# Mutating a nanobody against NADH-quinone oxidoreductase subunit E

The target is NADH-quinone oxidoreductase subunit E from Alphaproteobacteria, possibly a single domain of it.

Target sequence: MDAPEGEPDDLKLIKGVGPKLEQTLNALGVWHYAQIASWSEAEVAWVDANLKGFRGRVSRDGWVEQARKLAAGEETEFSKRASKTGMYDK

Starting nanobody: QVQLQESGGGLVQAGDSLRLSCAASGRTSSTDVMGWFRQAPGKEREFVAGILLILRHTHYADFVKGRFTISRDNVKNTVYLQMNSLKPEDTAVYYCAAKVDPLNMDDESLYDYWGQGTQVTVSS

Structure prediction before any mutation:
């Protein structure tokens, strides 16, 4: 599995991605919002089918759109709430 | 149900490059990972490189140190191993392998499908 390019993104700022799912994504070589934001329909379908215990989450929770916003430096409704706690000071 | 055929091996001098190819045929749609392993005479087979086909995530053994690059064709079910700056210690039979599970690319025991191997010989 590749290492992140520079600092890894906090994938948990995507609604539906908890610590365990982030670890799974990292093991698959996914470290950055831009990677998720770039997924084609076929890649989404593959990930949806292959996240054991979390099947269908990419589509259900709209990860690609959330990742696109986060990669552009925008906030989502979910990431705003996480930021208000001070846990995510980026 | 997946057949793998390696090509591109041969005899080269230290410092040379070779490009290995692995063509996959059969029910390739269920294969998640393709990898390269090698076995030198008298040694156990060892992982060289792997690729998660759909996401193009790559993983390399430490001894590779940027000398080898695994890649895939965008259209064909073909994977390549570009081997640069070859050393005599790279002399081995190189095997292409494939598996369903996307994780643990370096675990030989998880690979279900294997090619016949192609000999790479690097003379000093």
């Amino acid at each position: 599995m590749d290492a992140p390019e520079g600092e890894p993104d906090d994938l948990k700022l995507i609604k539906g991605v908890g610590p365990k799912l982030e670890q799974t994504l990292n093991a698959l070589g996914v470290w950055h919002y831009a990677q998720i934001a770039s997924w084609s329909e076929a890649e989404v379908a593959w990930v949806d089918a292959n996240l054991k215990g979390f099947r269908g989450r990419v589509s259900r929770d709209g990860w690609v759109e959330q990742a696109r916003k986060l990669a552009a430096g925008e906030e989502t409704e979910f990431s705003k709430r996480a930021s208000k706690t001070g846990m995510y000071d980026k | 149900q997946v057949q793998l055929q390696e090509s591109g091996g041969g005899l080269v001098q230290a410092g040379d490059s070779l490009r290995l190819s692995c063509a996959a045929s059969g029910r390739t749609s269920s294969t998640d990972v393709m990898g390269w392993f090698r076995q030198a005479p008298g040694k156990e087979r060892e992982f060289v490189a792997g690729i998660l086909l759909i996401l193009r995530h790559t993983h390399y053994a430490d001894f590779v140190k940027g000398r080898f690059t695994i890649s895939r064709d965008n259209v064909k079910n073909t994977v390549y191993l570009q081997m640069n700056s070859l050393k005599p210690e790279d002399t081995a039979v190189y095997y292409c392998a494939a598996k369903v599970d996307p994780l643990n690319m370096d675990d030989e025991s998880l690979y279900d499908y294997w090619g016949q191997g192609t000999q790479v010989t690097v003379s000093s």

The modelled site centres on target W46, alongside helical residues A27, L28 and E43 and loop residues M1, D2, G29, W39 and K52. All three of the nanobody's binding loops (CDRs) reach it. Numbering is sequential along each chain, not by an antibody scheme.

Every structure and outcome here is a prediction, with no affinity measurement behind it. Each candidate is made from and compared with the template, the best design so far.

## L52W/H57V

In the binder's CDR2, L52 rests against target W46, while H57 hydrogen-bonds to the backbone of target M1 and D2 and touches L28 and G29. Enlarging the first and shrinking the second sharply reduces predicted binding. No reliable pose emerges, and neither mutation can be singled out.

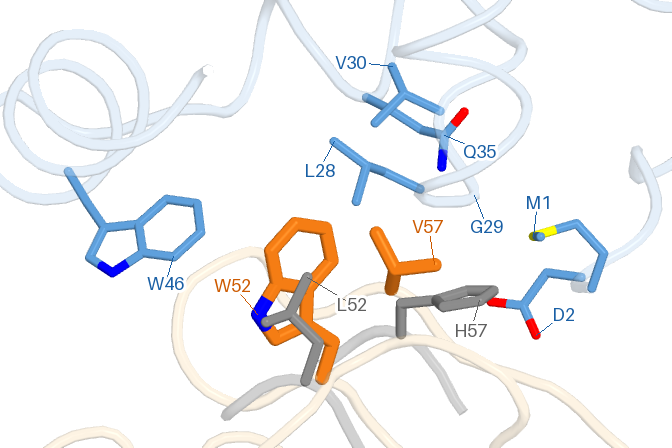
L52W/H57V near target M1, G29 and W46, with old side chains gray, new ones orange and target residues blue. Throughout, dashed lines are the polar contacts of just the one model drawn; some don't hold up in repeat predictions, and the text doesn't count them.

## M105S

Serine replaces binder M105, a CDR3 residue with no lasting target contact. The candidate underperforms in silico, and its placement is uncertain. Contacts do not explain this, though methionine may support the loop's shape.

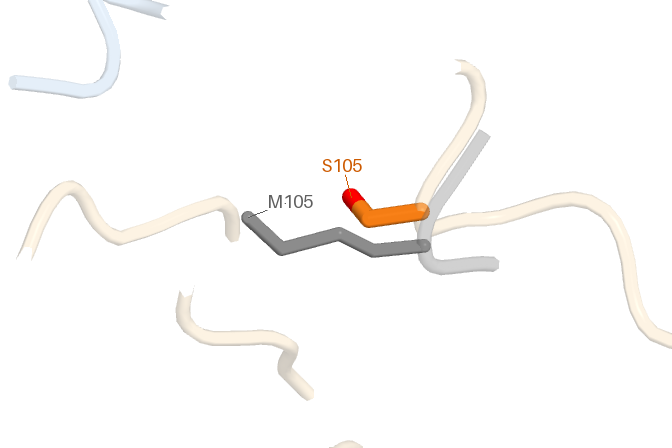
M105S, with no target residue near enough to draw.

## D32N

Binder D32, in CDR1, lies against target W46 and hydrogen-bonds to it. With asparagine here, the design is predicted to bind better and becomes the template. N32 makes the same contacts, so the gain may come from shedding a negative charge near an indole ring and acidic target E43.

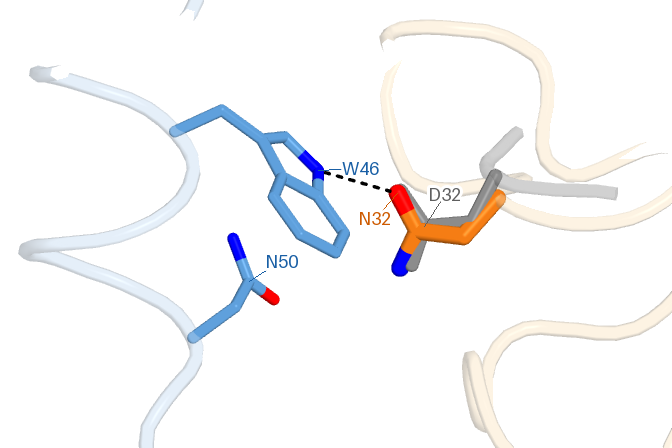
D32N beside target W46 and N50.

## L103R

Arginine takes the place of binder L103, which covers target A27 and L28 from CDR3. Predicted binding is greatly reduced, and no dependable pose remains. A long, charged side chain probably suits this nonpolar patch poorly.

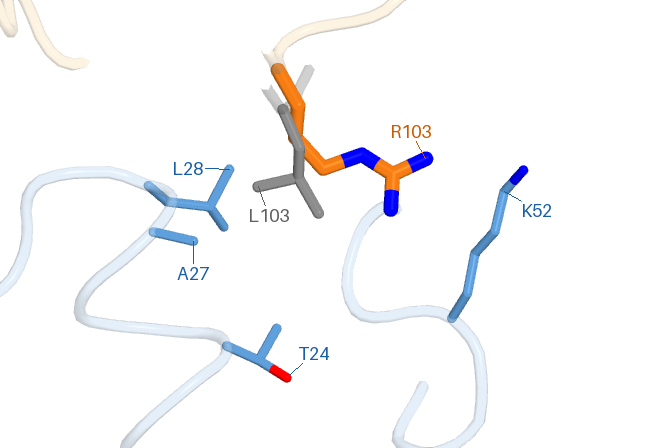
L103R with target T24, A27, L28 and K52.

## H57W

In the current template, binder H57 hydrogen-bonds to the backbone of target M1, L28 and G29. Changing it to tryptophan gives a far poorer predicted binder that cannot be placed with confidence. The fused rings may be too bulky to sit so close to the target backbone.

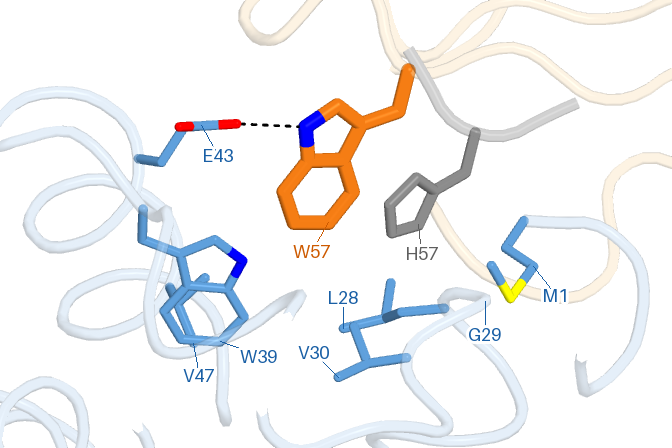
H57W amid target M1, L28, G29, V30 and W39.

## P102S

This candidate puts serine at binder P102, whose ring meets target L28 and W46 from CDR3. It underperforms badly in silico, leaving the binding mode unresolved. Serine likely gives up both nonpolar contact and proline's restraint on the loop.

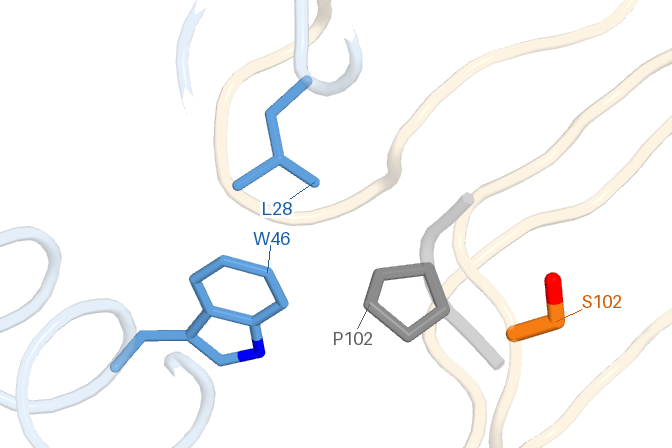
P102S laid onto the template's pose, near target L28 and W46.

## L52P

Binder L52 now touches target L28 as well as W46. Proline here is predicted to be very harmful, and yields no trustworthy complex. It has less reach than leucine and lacks a backbone NH, so it may both lose contact and distort CDR2.

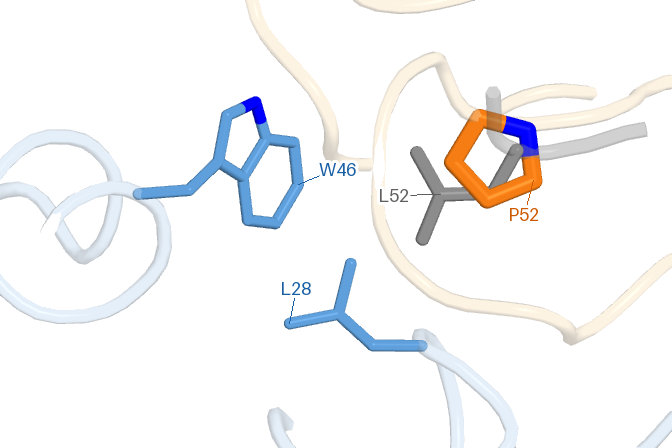
L52P next to target L28 and W46.

## L55V/T58S

Both mutations trim the binder's CDR2, where L55 leans on target E43 and T58 only grazes target M1 and D2. The candidate is predicted to bind much worse. Its pose is unsettled; lost reach at position 55 is plausible, but cannot be separated from the effect of T58S.

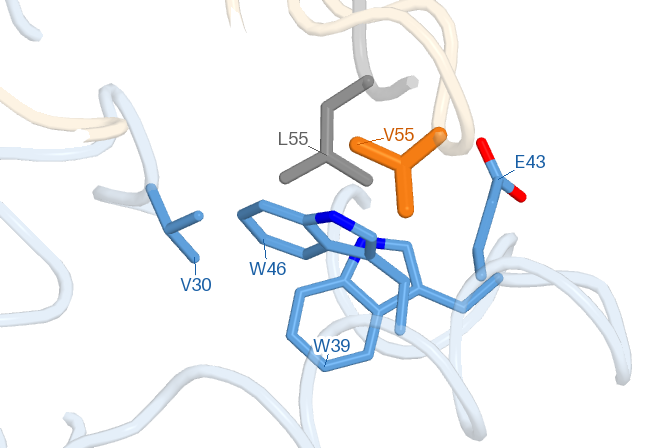
L55V with target V30, W39, E43 and W46.

## P102I/L103S

Isoleucine replaces binder P102, which contacts target L28 and W46, and serine replaces binder L103, which contacts target A27 and L28. Predicted binding falls steeply, with no convincing arrangement of the chains. Either mutation could disrupt the nonpolar face of CDR3.

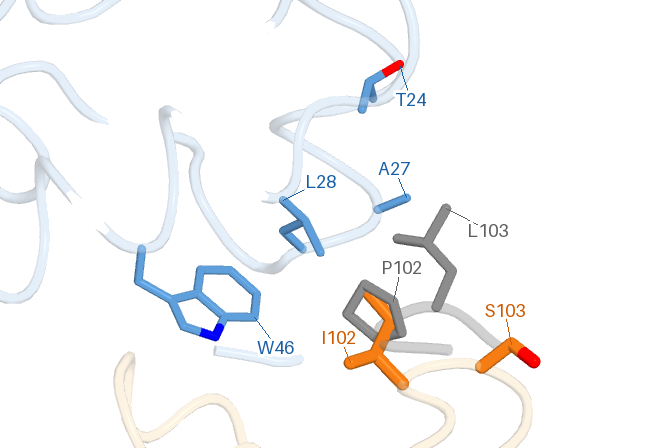
P102I/L103S facing target T24, A27, L28 and W46.

## H57Y

The template still carries only D32N, and its H57 bonds to the target backbone at M1, L28 and G29. A tyrosine here outperforms it in silico and is carried forward.

Y57 lies on target G29 and V30 and hydrogen-bonds to W39. Nearby, binder L55 gains contact with target W46, and binder H59 shifts its packing from target D2 to M1. A single ring tipped with a hydroxyl seems to reach W39 without tryptophan's width.

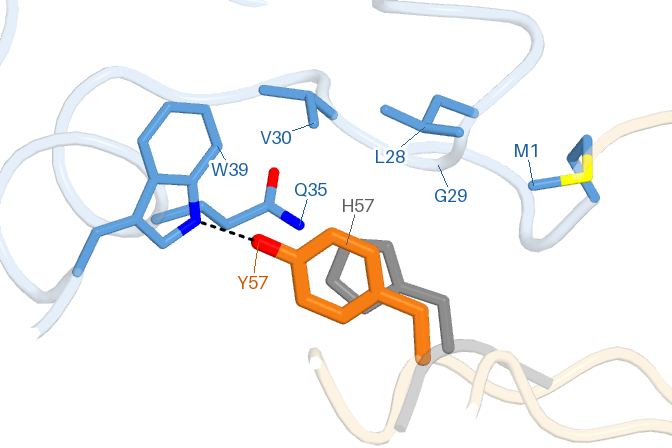
H57Y among target M1, G29, V30, Q35 and W39.

## Y57V

Valine replaces binder Y57, the partner of target G29, V30 and W39. Predicted binding is reduced. V57 touches target M1 and G29, and binder H59 regains target D2, but this apparently does not make up for losing V30 and the hydrogen bond to W39.

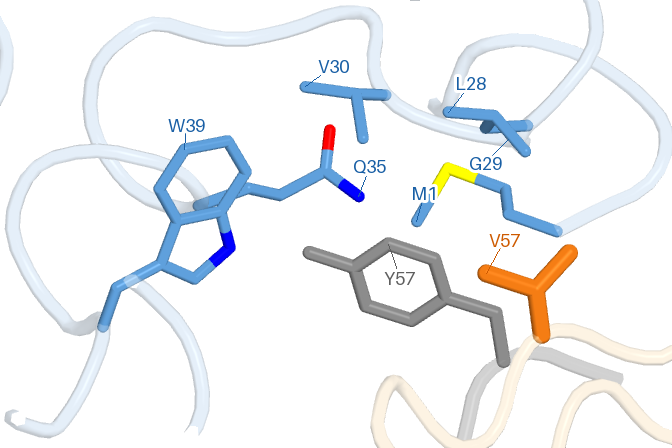
Y57V near target M1, G29, V30 and W39.

## Y57M

Binder Y57, with the same contacts to target G29, V30 and W39, next becomes methionine. This candidate is a much poorer predicted binder. M57 reaches only G29, suggesting that a flexible chain cannot stand in for the ring and hydroxyl.

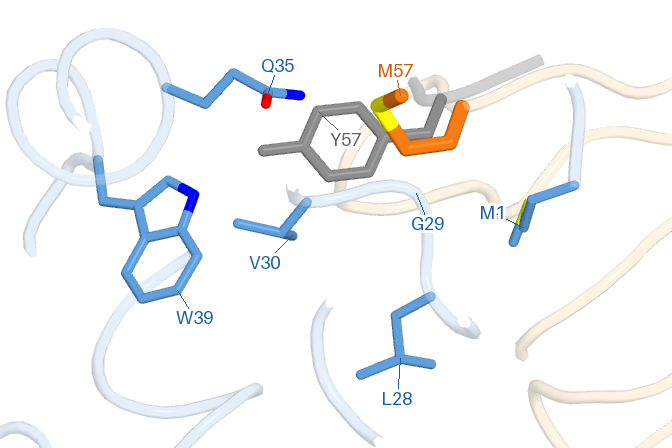
Y57M beside target G29, V30 and W39.

## I54V/D101E

Binder I54, in CDR2, sits against target E43 and W46. Binder D101, in CDR3, pairs with target K52 in the starting design but has no persistent partner in this template. With valine and glutamate in their places, predicted binding is improved, and both join the template.

V54 keeps isoleucine's contacts and E101 forms a salt bridge with K52, while binder P102 loses touch with target L28. Glutamate's extra methylene may make the lysine easier to reach, although neither mutation is tested alone.

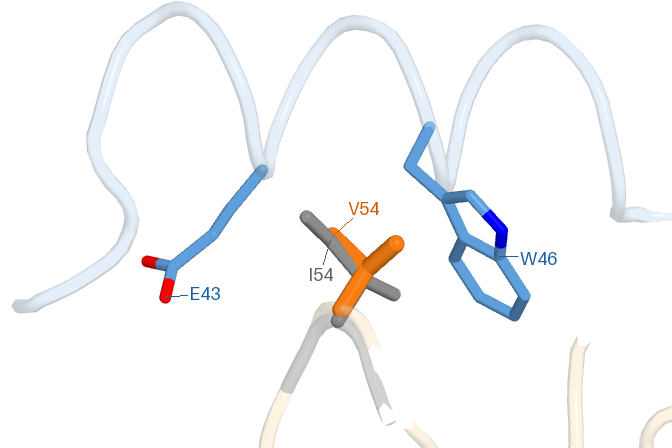
I54V against target E43 and W46.

## L55Y

Binder L55 now nestles among target W39, E43, W46 and V47. Swapping it for tyrosine is predicted to be strongly harmful, and the nanobody finds no clear position. This largely nonpolar niche probably cannot accommodate a bigger, polar-tipped ring.

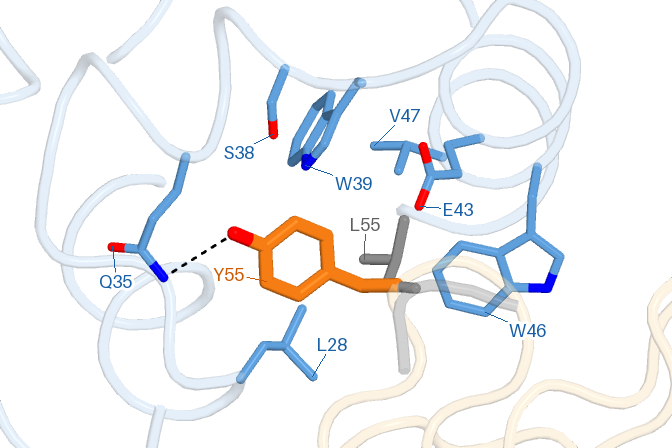
L55Y surrounded by target W39, E43, W46 and V47.

## L52I/L55F

Isoleucine replaces binder L52, on target L28 and W46, and phenylalanine replaces binder L55, among target W39, E43, W46 and V47. The pair underperforms by a wide margin in silico.

Both positions keep their partners, and binder N32 gains a hydrogen bond to target N50, but binder Y57 loses its bond to target W39. The altered shapes may nudge CDR2 out of place, though either mutation could be responsible.

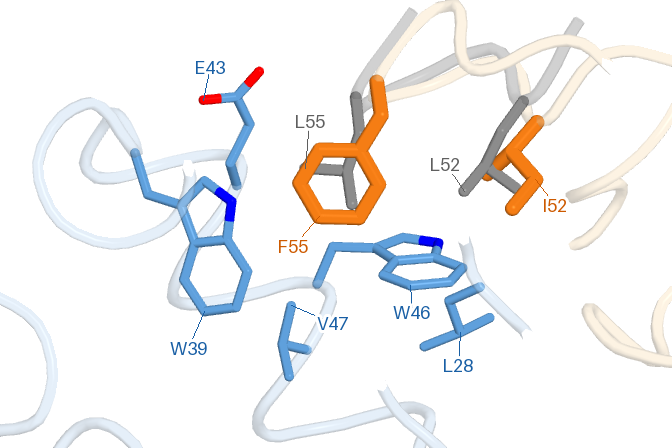
L52I/L55F with target L28, W39, E43, W46 and V47.

## H59I

Binder H59, in CDR2, rests on target M1 and hydrogen-bonds to the backbone of M1 and D2 and to the D2 side chain. The isoleucine version is predicted to bind worse. I59 still touches both residues, but its side chain cannot hydrogen-bond, which likely accounts for the loss.

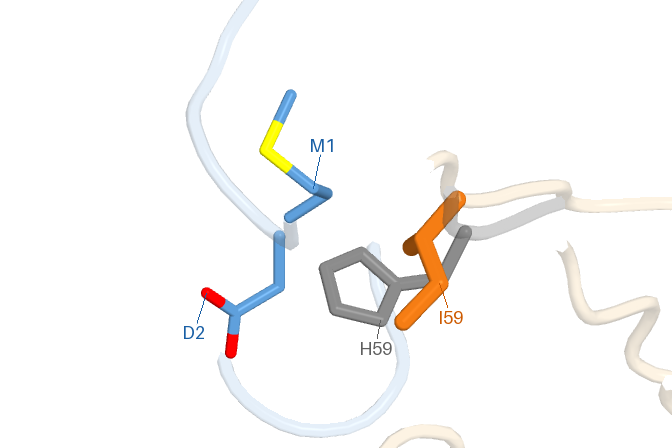
H59I beside target M1 and D2.

## P102D

Aspartate replaces binder P102, which in this template contacts target W46. Predicted binding is severely reduced. D102 holds no stable contact, binder L103 shifts from target A27 toward W46, and binder N32 gains a hydrogen bond to target N50. As with serine, a polar residue appears to be a poor substitute for the rigid, nonpolar ring.

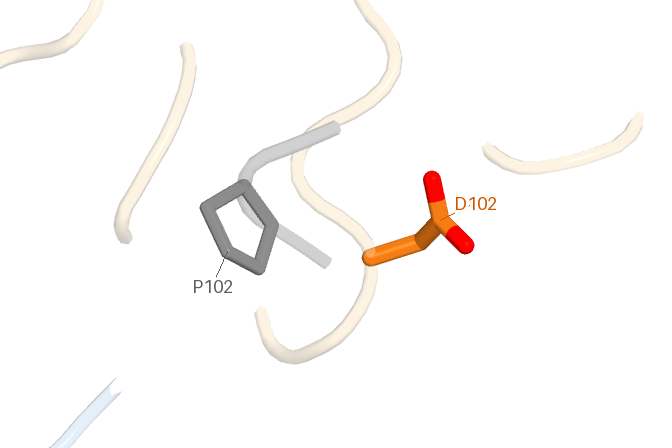
P102D, with the template laid onto the new pose and no target residue near enough to draw.

## D32N/I54V/H57Y/D101E

The best design overall carries D32N/I54V/H57Y/D101E. It is predicted to bind far better than the starting nanobody, with moderate confidence in the modelled interface.

Final sequence: QVQLQESGGGLVQAGDSLRLSCAASGRTSSTNVMGWFRQAPGKEREFVAGILLVLRYTHYADFVKGRFTISRDNVKNTVYLQMNSLKPEDTAVYYCAAKVEPLNMDDESLYDYWGQGTQVTVSS

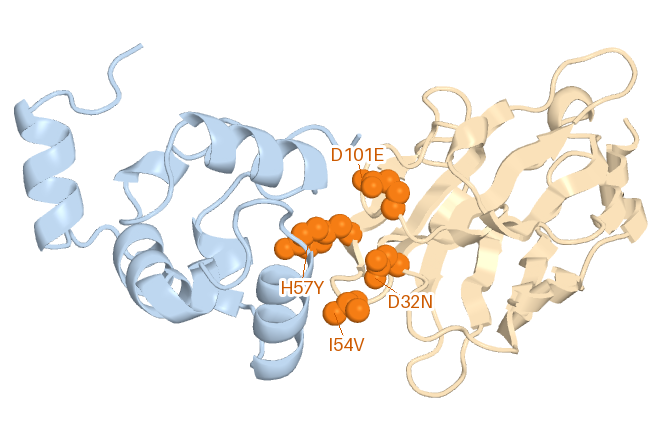
The final complex, with the target pale blue, the binder pale orange and the side chains of D32N/I54V/H57Y/D101E as orange spheres.

## What this target wants from a binder

The predictions favor compact nonpolar side chains over the target patch formed by A27, L28, W39, W46 and V47. Binder L52, V54, L55, P102 and L103 supply them.

Around that core, the models prefer polar groups matched to their partners: neutral asparagine at binder position 32 for target W46, tyrosine at 57 for target G29, V30 and W39, and histidine at 59 for target M1 and D2. Glutamate at 101 reaches target K52, though its predicted benefit is seen only together with I54V.

The predictions argue against polar or charged residues at binder positions 102 and 103, proline at 52, tyrosine at 55, tryptophan or nonaromatic replacements at 57, and isoleucine at 59. Other changes to L52 and L55 fare poorly too, but only paired mutations test them. Binder M105 is also preferred over serine, despite having no lasting contact with the target.